Designing a minibinder against a Shouchella phenylacetate--CoA ligase family protein

The site on this Shouchella phenylacetate--CoA ligase family protein combines largely nonpolar helix surfaces, a strand with backbone groups available for hydrogen bonding, and scattered charges. A binder has to cover the greasy parts while leaving the polar groups either paired or in water. All structures and binding effects described here are computed, and none has been measured.

The target sequence, which may be one domain of the protein: MGIQPRDIQTISDVTKRPFTTKQDLRHHYPLGLLAVPREKMARIQASSGTSGKPTIVAYTQNDLNHWAVMTARAIVAAGGRKTDFIHNAYGYGLFTGGLGLHRGIEALGASAIPASGGHTARQILLLKDLKPDGICATPSYMINLVENMKNLGIDPASIGLKYGIFGAEPSLLKWNVCSLN

The starting 94-residue binder: GEDFFERLEEFVDDVLFNVRTIEAILNPKDAAEQILKVLESAKDLTPEEKELLLAIFAFAAEMSKSSKSGSSGFRVTITIVKFGGGPMFAVRFN

Computed backbone of the complex, before any changes:
């Protein structure tokens, strides 16, 4: 269900690449299993691995352009348009989707507000002052933003957001414990 | 530069793109029942994806509360897109 054969052909996602075992990943860490020659690499990101080492994902410029087009399409599906302001509250780090969303926003012709994660008071100030048309965030961070707006006496509806792009939560329970301090 | 938006339109038929659209009109009186109907009709969603949908509906309601009250409710359109990572929820608030 879900994935058509052509979807598989366009994806450079690690989950769809031909890994044979976890041991293959370990023997070629960090770049040994990548199907991409070093001179064609444009971005390197990671996901959590099961062996204590991250799984490394390399993208060519063509991969990044393809992802940007797909992301722009998703924004159009949400009602996004050229010249929109889109507040991007995803992190831009090694394990997060902020960079991919950023390129998609710009590919659409919209203006990205690269708020990244954290600094909730600053996020709310930007939402109030810039009145973006759309937001990118995790659903849990959106709830956090709403709760903080209410605590500050700001009506969440007054922000005027028309749409949002929400991805899955990072699967990072093991290092979320470290951030509870 | 290249006309990137024109290329996007050219790729619509050829791009491998898993899309599912869910529409709900949520009335404050019946919102919970409407959400349950939507989740029941989405049998292909994992429990985790259903939790994300519930969270999306919850804050969509908060973002829409200042709209006029009435029997018309508010519309939430959710397009679920899968293209290599986990699902992406493209959500329109009406």
């Amino acid at each position: 269900m879900g994935i058509q054969p052509r979807d598989i052909q366009t994806i450079s996602d690690v989950t769809k690449r031909p890994f044979t075992t976890k041991q293959d990943l370990r023997h070629h860490y960090p770049l040994g299993l990548l199907a991409v020659p070093r001179e064609k690499m444009a971005r390197i990101q990671a996901s959590s691995g099961t062996s204590g080492k991250p799984t490394i994902v390399a993208y060519t410029q063509n991969d990044l352009n393809h992802w940007a087009v797909m992301t722009a399409r998703a924004i159009v599906a949400a009602g996004g348009r050229k010249t929109d302001f889109i507040h991007n509250a995803y992190g831009y780090g090694l394990f997060t989707g902020g960079l991919g969303l950023h390129r998609g926003i710009e590919a659409l012709g919209a203006s990205a507000i690269p708020a990244s994660g954290g600094h909730t008071a600053r996020q709310i100030l930007l939402l109030k002052d810039l009145k973006p048309d759309g937001i990118c965030a995790t659903p849990s961070y959106m709830i956090n933003l709403v709760e903080n707006m209410k605590n500050l006496g700001i009506d969440p509806a007054s922000i005027g957001l028309k749409y949002g792009i929400f991805g899955a939560e990072p699967s990072l329970l093991k290092w979320n414990v470290c951030s509870l301090n | 530069g290249e006309d990137f938006f024109e290329r996007l339109e050219e790729f619509v038929d050829d791009v491998l793109f898993n899309v599912r659209t869910i529409e709900a009109i949520l009335n404050p009186k019946d919102a919970a029942e409407q959400i349950l109907k939507v989740l029941e009709s989405a049998k292909d969603l994992t429990p985790e994806e259903k939790e994300l949908l519930l969270a999306i509906f919850a804050f969509a309601a908060e973002m829409s509360k200042s709209s006029k009250s009435g029997s018309s409710g508010f519309r939430v359109t959710i397009t679920i897109v899968k293209f290599g990572g986990g699902p992406m929820f493209a959500v329109r608030f009406n």

In the starting model, the binder's fourth strand pairs with the target backbone at K162, G164 and F166. Its second helix lies across target P139, M142, V146 and F166, while binder F17 and F83 meet the target helix carrying M70.

Following L16F+M63N+K65G+F83L, the binder is predicted to bind about as strongly as the starting design, which stays in place. Binder N63 trades nonpolar contact with target P156 and L161 for a hydrogen bond to the L161 backbone, and G65 removes a positive charge near target K150. Binder F16 reaches target K16, while L83 keeps W67 but gives up M70 and T71. Gains and losses may cancel.

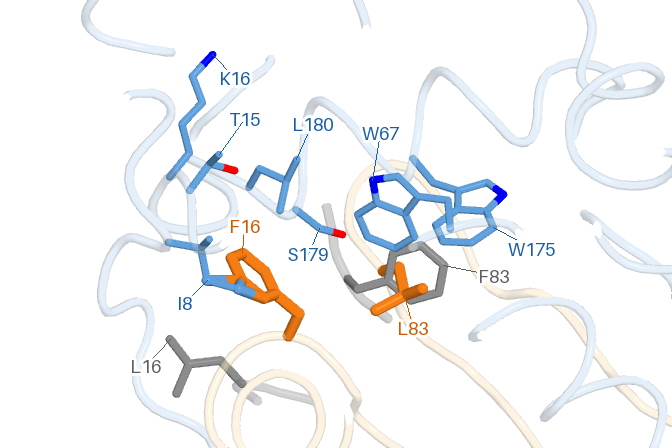
L16F and F83L near target K16 and W67, with old side chains gray, new ones orange and target residues blue. Here and below, any dashes link polar atoms that lie close in one sampled model; some don't hold up in repeat predictions, and the text doesn't count them.

Model output for F4M indicates essentially unaltered binding. The methionine finds target V69 where the phenylalanine had no lasting contact, and binder L8 reaches target A72, but these additions bring no clear benefit and the change is left out.

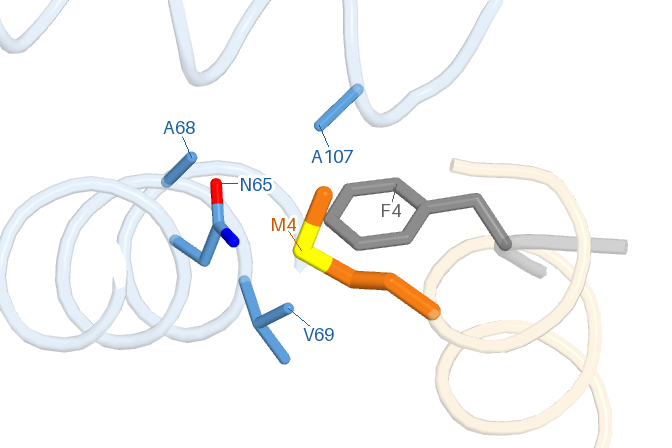
F4M near target A68 and V69.

After F93H, the binder is expected to hold the target far more loosely, and no reliable bound arrangement emerges. The phenylalanine lay against target K162, Y163 and F166 while bonding to the K162 backbone. A smaller, more polar ring may shelter that strand pairing poorly.

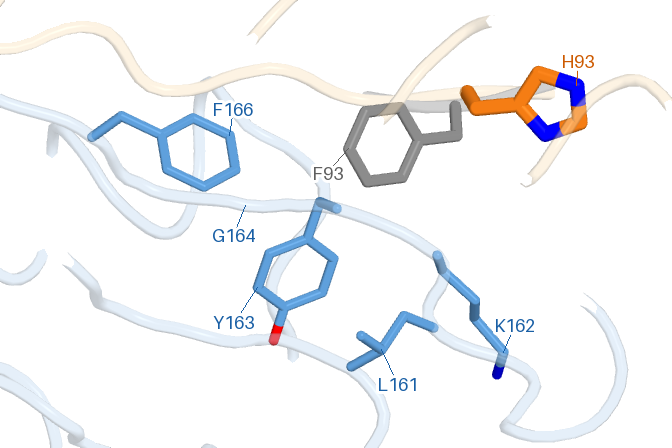
F93H beside target K162, Y163 and F166.

Following F5A+F59M+E62M+F93Y, predicted binding is much weaker, with no dependable placement. The changes disturb two aromatic contacts with target F166 and remove the salt bridge to target K150, so none can be blamed individually.

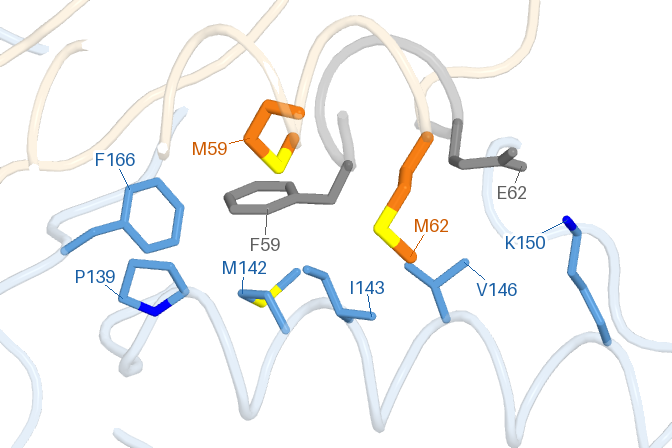
E62M and F59M laid onto the earlier pose, near target M142, K150 and F166.

For E62F, the model reports severely impaired binding and cannot place the binder with confidence. The glutamate rested against target V146 and paired with K150. A phenyl ring offers nonpolar surface but no charge, which suggests that the ion pair matters here.

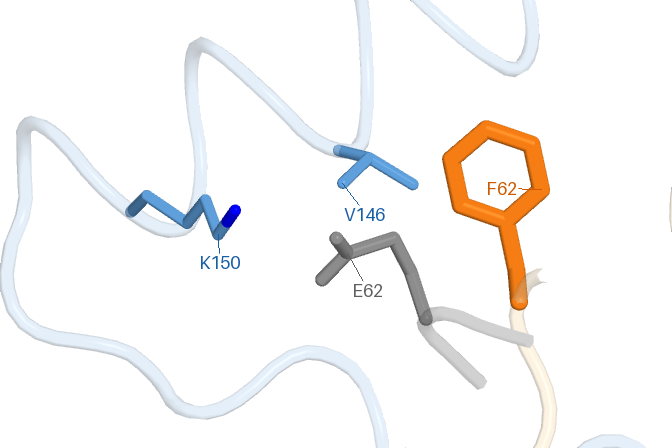
E62F laid onto the earlier pose, beside target V146 and K150.

After D13N+V15D+N18K+M63D, the modelled hold is far looser than that of the best design so far. Only position 63 had steady target contact, and aspartate there gives up target P156 and L161, merely grazing A157. Binder F59 also leaves target F166. A charge on this nonpolar patch is a plausible cause, though the other changes may contribute.

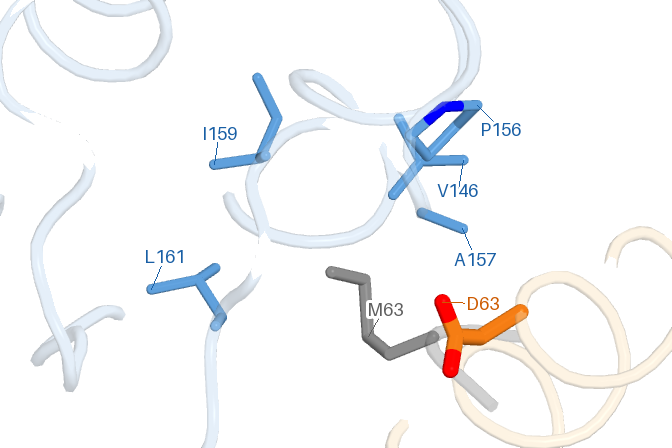
M63D near target P156, A157 and L161.

Following I56Q, the binder is predicted to bind much more weakly and has no trustworthy pose. Isoleucine covered target P139 and F166, and a long, flexible side chain ending in an amide probably fits badly between those rings.

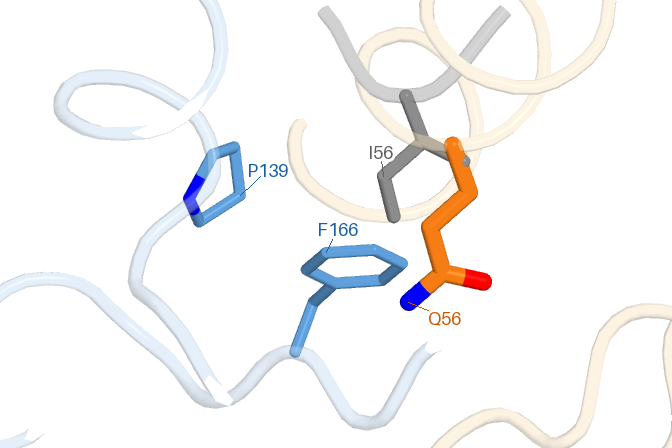
I56Q laid onto the earlier pose, beside target P139 and F166.

The computed result for F93K is greatly impaired binding, again without a credible complex. Lysine removes the ring and brings a positive charge toward target K162. Together with the histidine result, this suggests that the position needs nonpolar bulk.

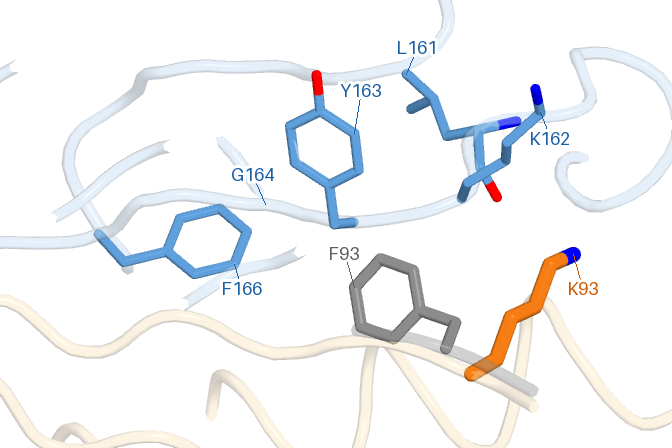
F93K beside target K162, Y163 and F166.

After V15S, the binder is expected to hold on more tightly, and this candidate becomes the best design so far. Neither side chain makes steady target contact. The binder resettles, bringing its L8, F11 and V81 against target A72, R73 and A74, respectively. Serine may suit this binder loop better, but any such effect is indirect.

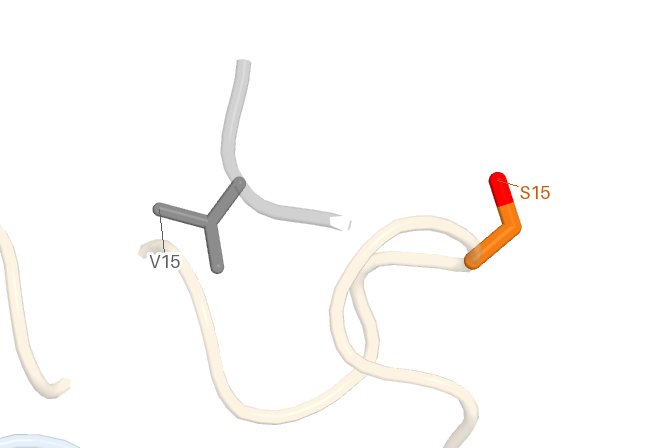
V15S, with no target residue close enough to draw.

Following L16G, made on the V15S design, predicted binding is weaker. Position 16 has no steady target contact before or after, yet binder F4, L8 and F11 leave the target helix, even as binder D13 gains a salt bridge to target R73. Glycine may loosen the binder's second strand, with a cost that depends on the surrounding sequence.

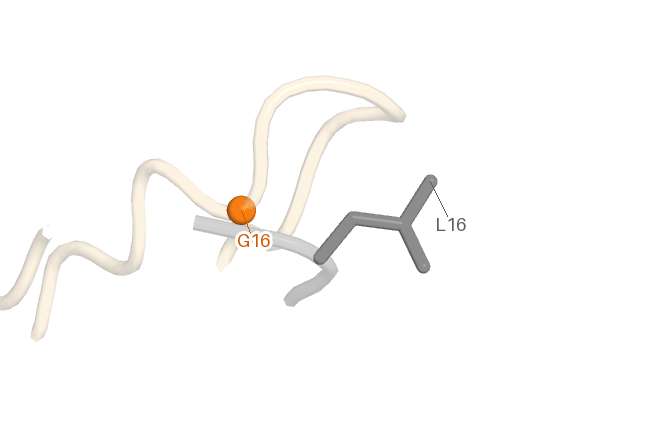
L16G, with no target residue near enough to show.

Model output for L8R+F11L+A90V+F93Y shows heavily impaired binding. Binder positions 8 and 11 lose target R73, and position 8 also loses A72. Binder Y93 adds a hydrogen bond to the target L161 backbone but leaves F166, while V90 extends to target A74 and I165. The new contacts apparently fail to compensate, though no single change is isolated.

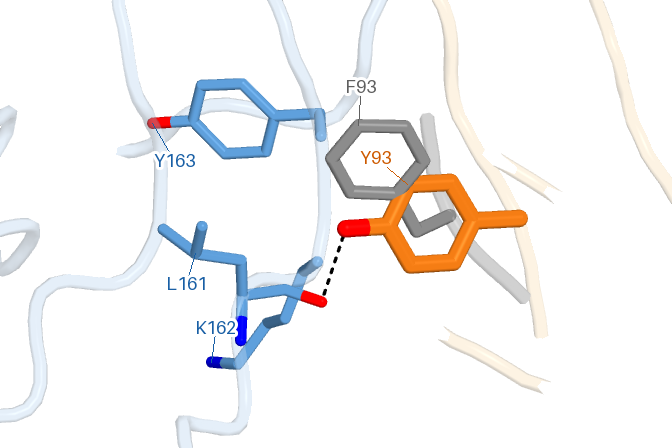
F93Y beside target L161, K162 and Y163.

After F4Y, the predicted grip is about as tight as that of the best design so far, which is retained. Tyrosine only brushes target V69, where phenylalanine now sat firmly, and binder L8 and F11 lose target A72 and R73. These peripheral contacts therefore seem dispensable.

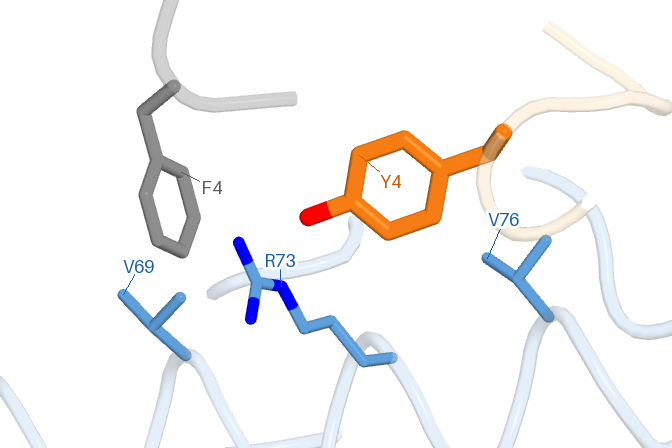
F4Y near target V69 and R73.

Following F59M, the binder is computed to bind more weakly. Methionine keeps target M142, I143 and F166 but loses P139, and binder E62 and M63 slip from target V146, P156 and L161. A broad, rigid ring may seat this binder helix better than a flexible chain.

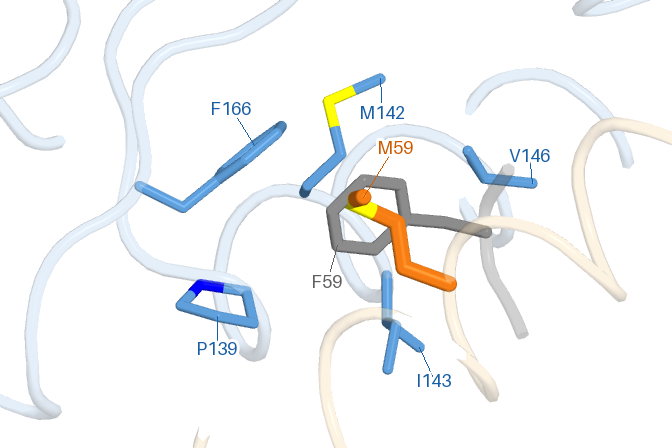
F59M among target P139, M142, I143 and F166.

For M63D alone, the model gives sharply impaired binding. Methionine covered target M142, P156 and L161, whereas aspartate just skims P156 and A157. Since neutral asparagine was tolerated in an earlier combination, the likely problem is an unpaired charge on a nonpolar surface, more than polarity itself.

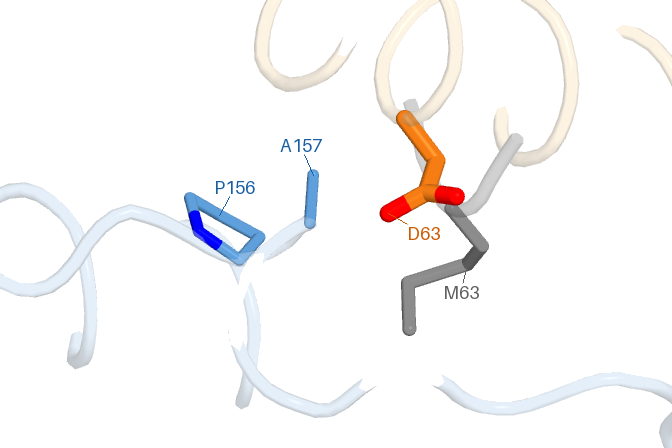
M63D near target P156 and A157.

After F17M+L52D+F89R+F93M, the binder is expected to hold on more loosely. Binder M17 loses target M70 and R73, and D52 places a charge against target P139. Binder R89 and M93 keep their backbone hydrogen bonds, but both side chains leave target F166. Strand pairing alone seems unable to make up for the lost aromatic contacts.

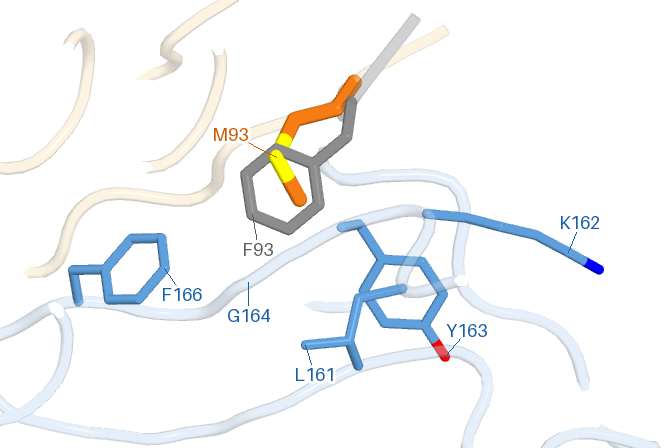
F93M beside target L161, K162, Y163 and F166.

Following F17Y+A55F+G85R+V91A, modelled binding is weaker. Binder F55 reaches widely, to target P139, M142, I143, F166 and W175, and R85 bonds to the target A46 backbone. However, binder Y17 loses target R73, A91 loses side-chain contact with F166, and L52 leaves P139. The added bulk may displace useful contacts, but the four effects cannot be separated.

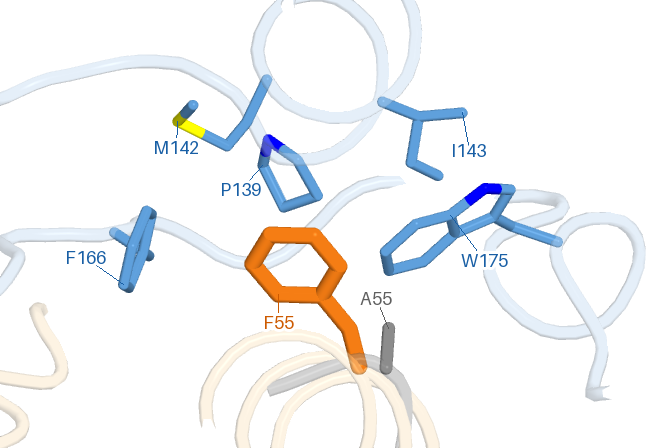
A55F among target P139, M142, F166 and W175.

Model output for L16G+L52N+I56T+F59W indicates improved binding, making this the best design so far. Binder W59 leaves target P139, I143 and F166, keeps M142, and reaches I135, Y163 and G164. Binder N52, T56 and L53 all lie against target F166, and N52 also touches P139. Binder G16 still has no steady contact, while D13 pairs with target R73. The larger indole may fit the space between target helix and strand, with compact threonine accommodated where glutamine was not. Credit belongs to the combination, which includes a glycine that was unfavorable alone.

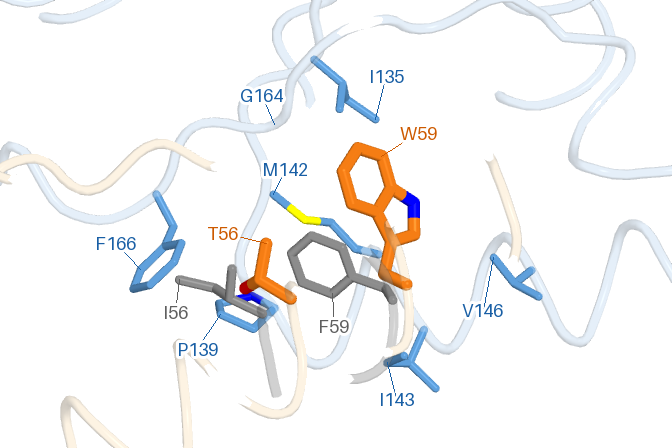
F59W and I56T near target I135, M142, G164 and F166.

After D14E, the predicted hold is about as tight as before, and the change is not kept. The charge is the same, and neither side chain in this binder loop steadily touches the target.

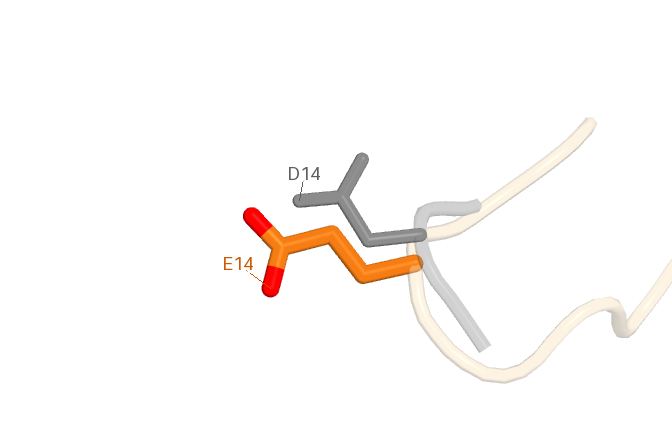
D14E, with no target residue within drawing range.

The best design overall carries V15S+L16G+L52N+I56T+F59W. It is predicted to bind far better than the start, with a confidently modelled interface.

Its sequence: GEDFFERLEEFVDDSGFNVRTIEAILNPKDAAEQILKVLESAKDLTPEEKENLLATFAWAAEMSKSSKSGSSGFRVTITIVKFGGGPMFAVRFN

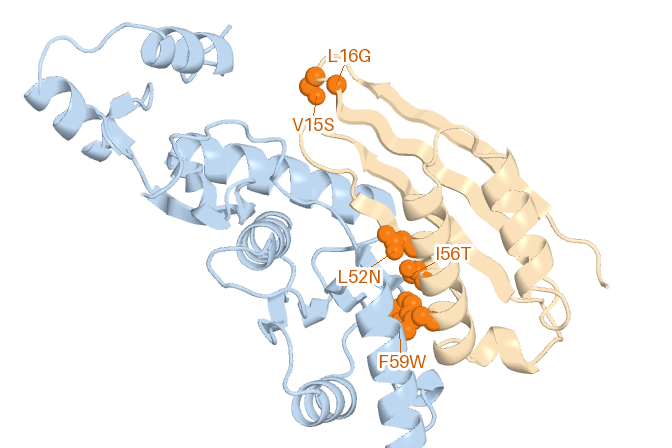
The whole final complex, with the target pale blue, the binder pale orange and side chains that differ from the start as orange spheres.

For this target, the predictions favor a binder strand whose positions 89, 91 and 93 pair with the backbone of target F166, G164 and K162, with phenylalanine at 93 and cover for the F166 ring from binder 52, 53, 56 and 89. On the binder helix they favor a large aromatic at 59, a compact branched residue at 56, glutamate at 62 opposite target K150, and an uncharged residue such as methionine at 63. Binder F17 and F83 cover the target helix around M70, although their individual contributions remain untested.

The predictions argue against histidine or lysine at binder 93, glutamine at 56, methionine at 59, phenylalanine at 62 and aspartate at 63. They give little reward for added contacts at the periphery, and they favor judging changes away from the interface, such as those at binder 15 and 16, by how the whole binder settles.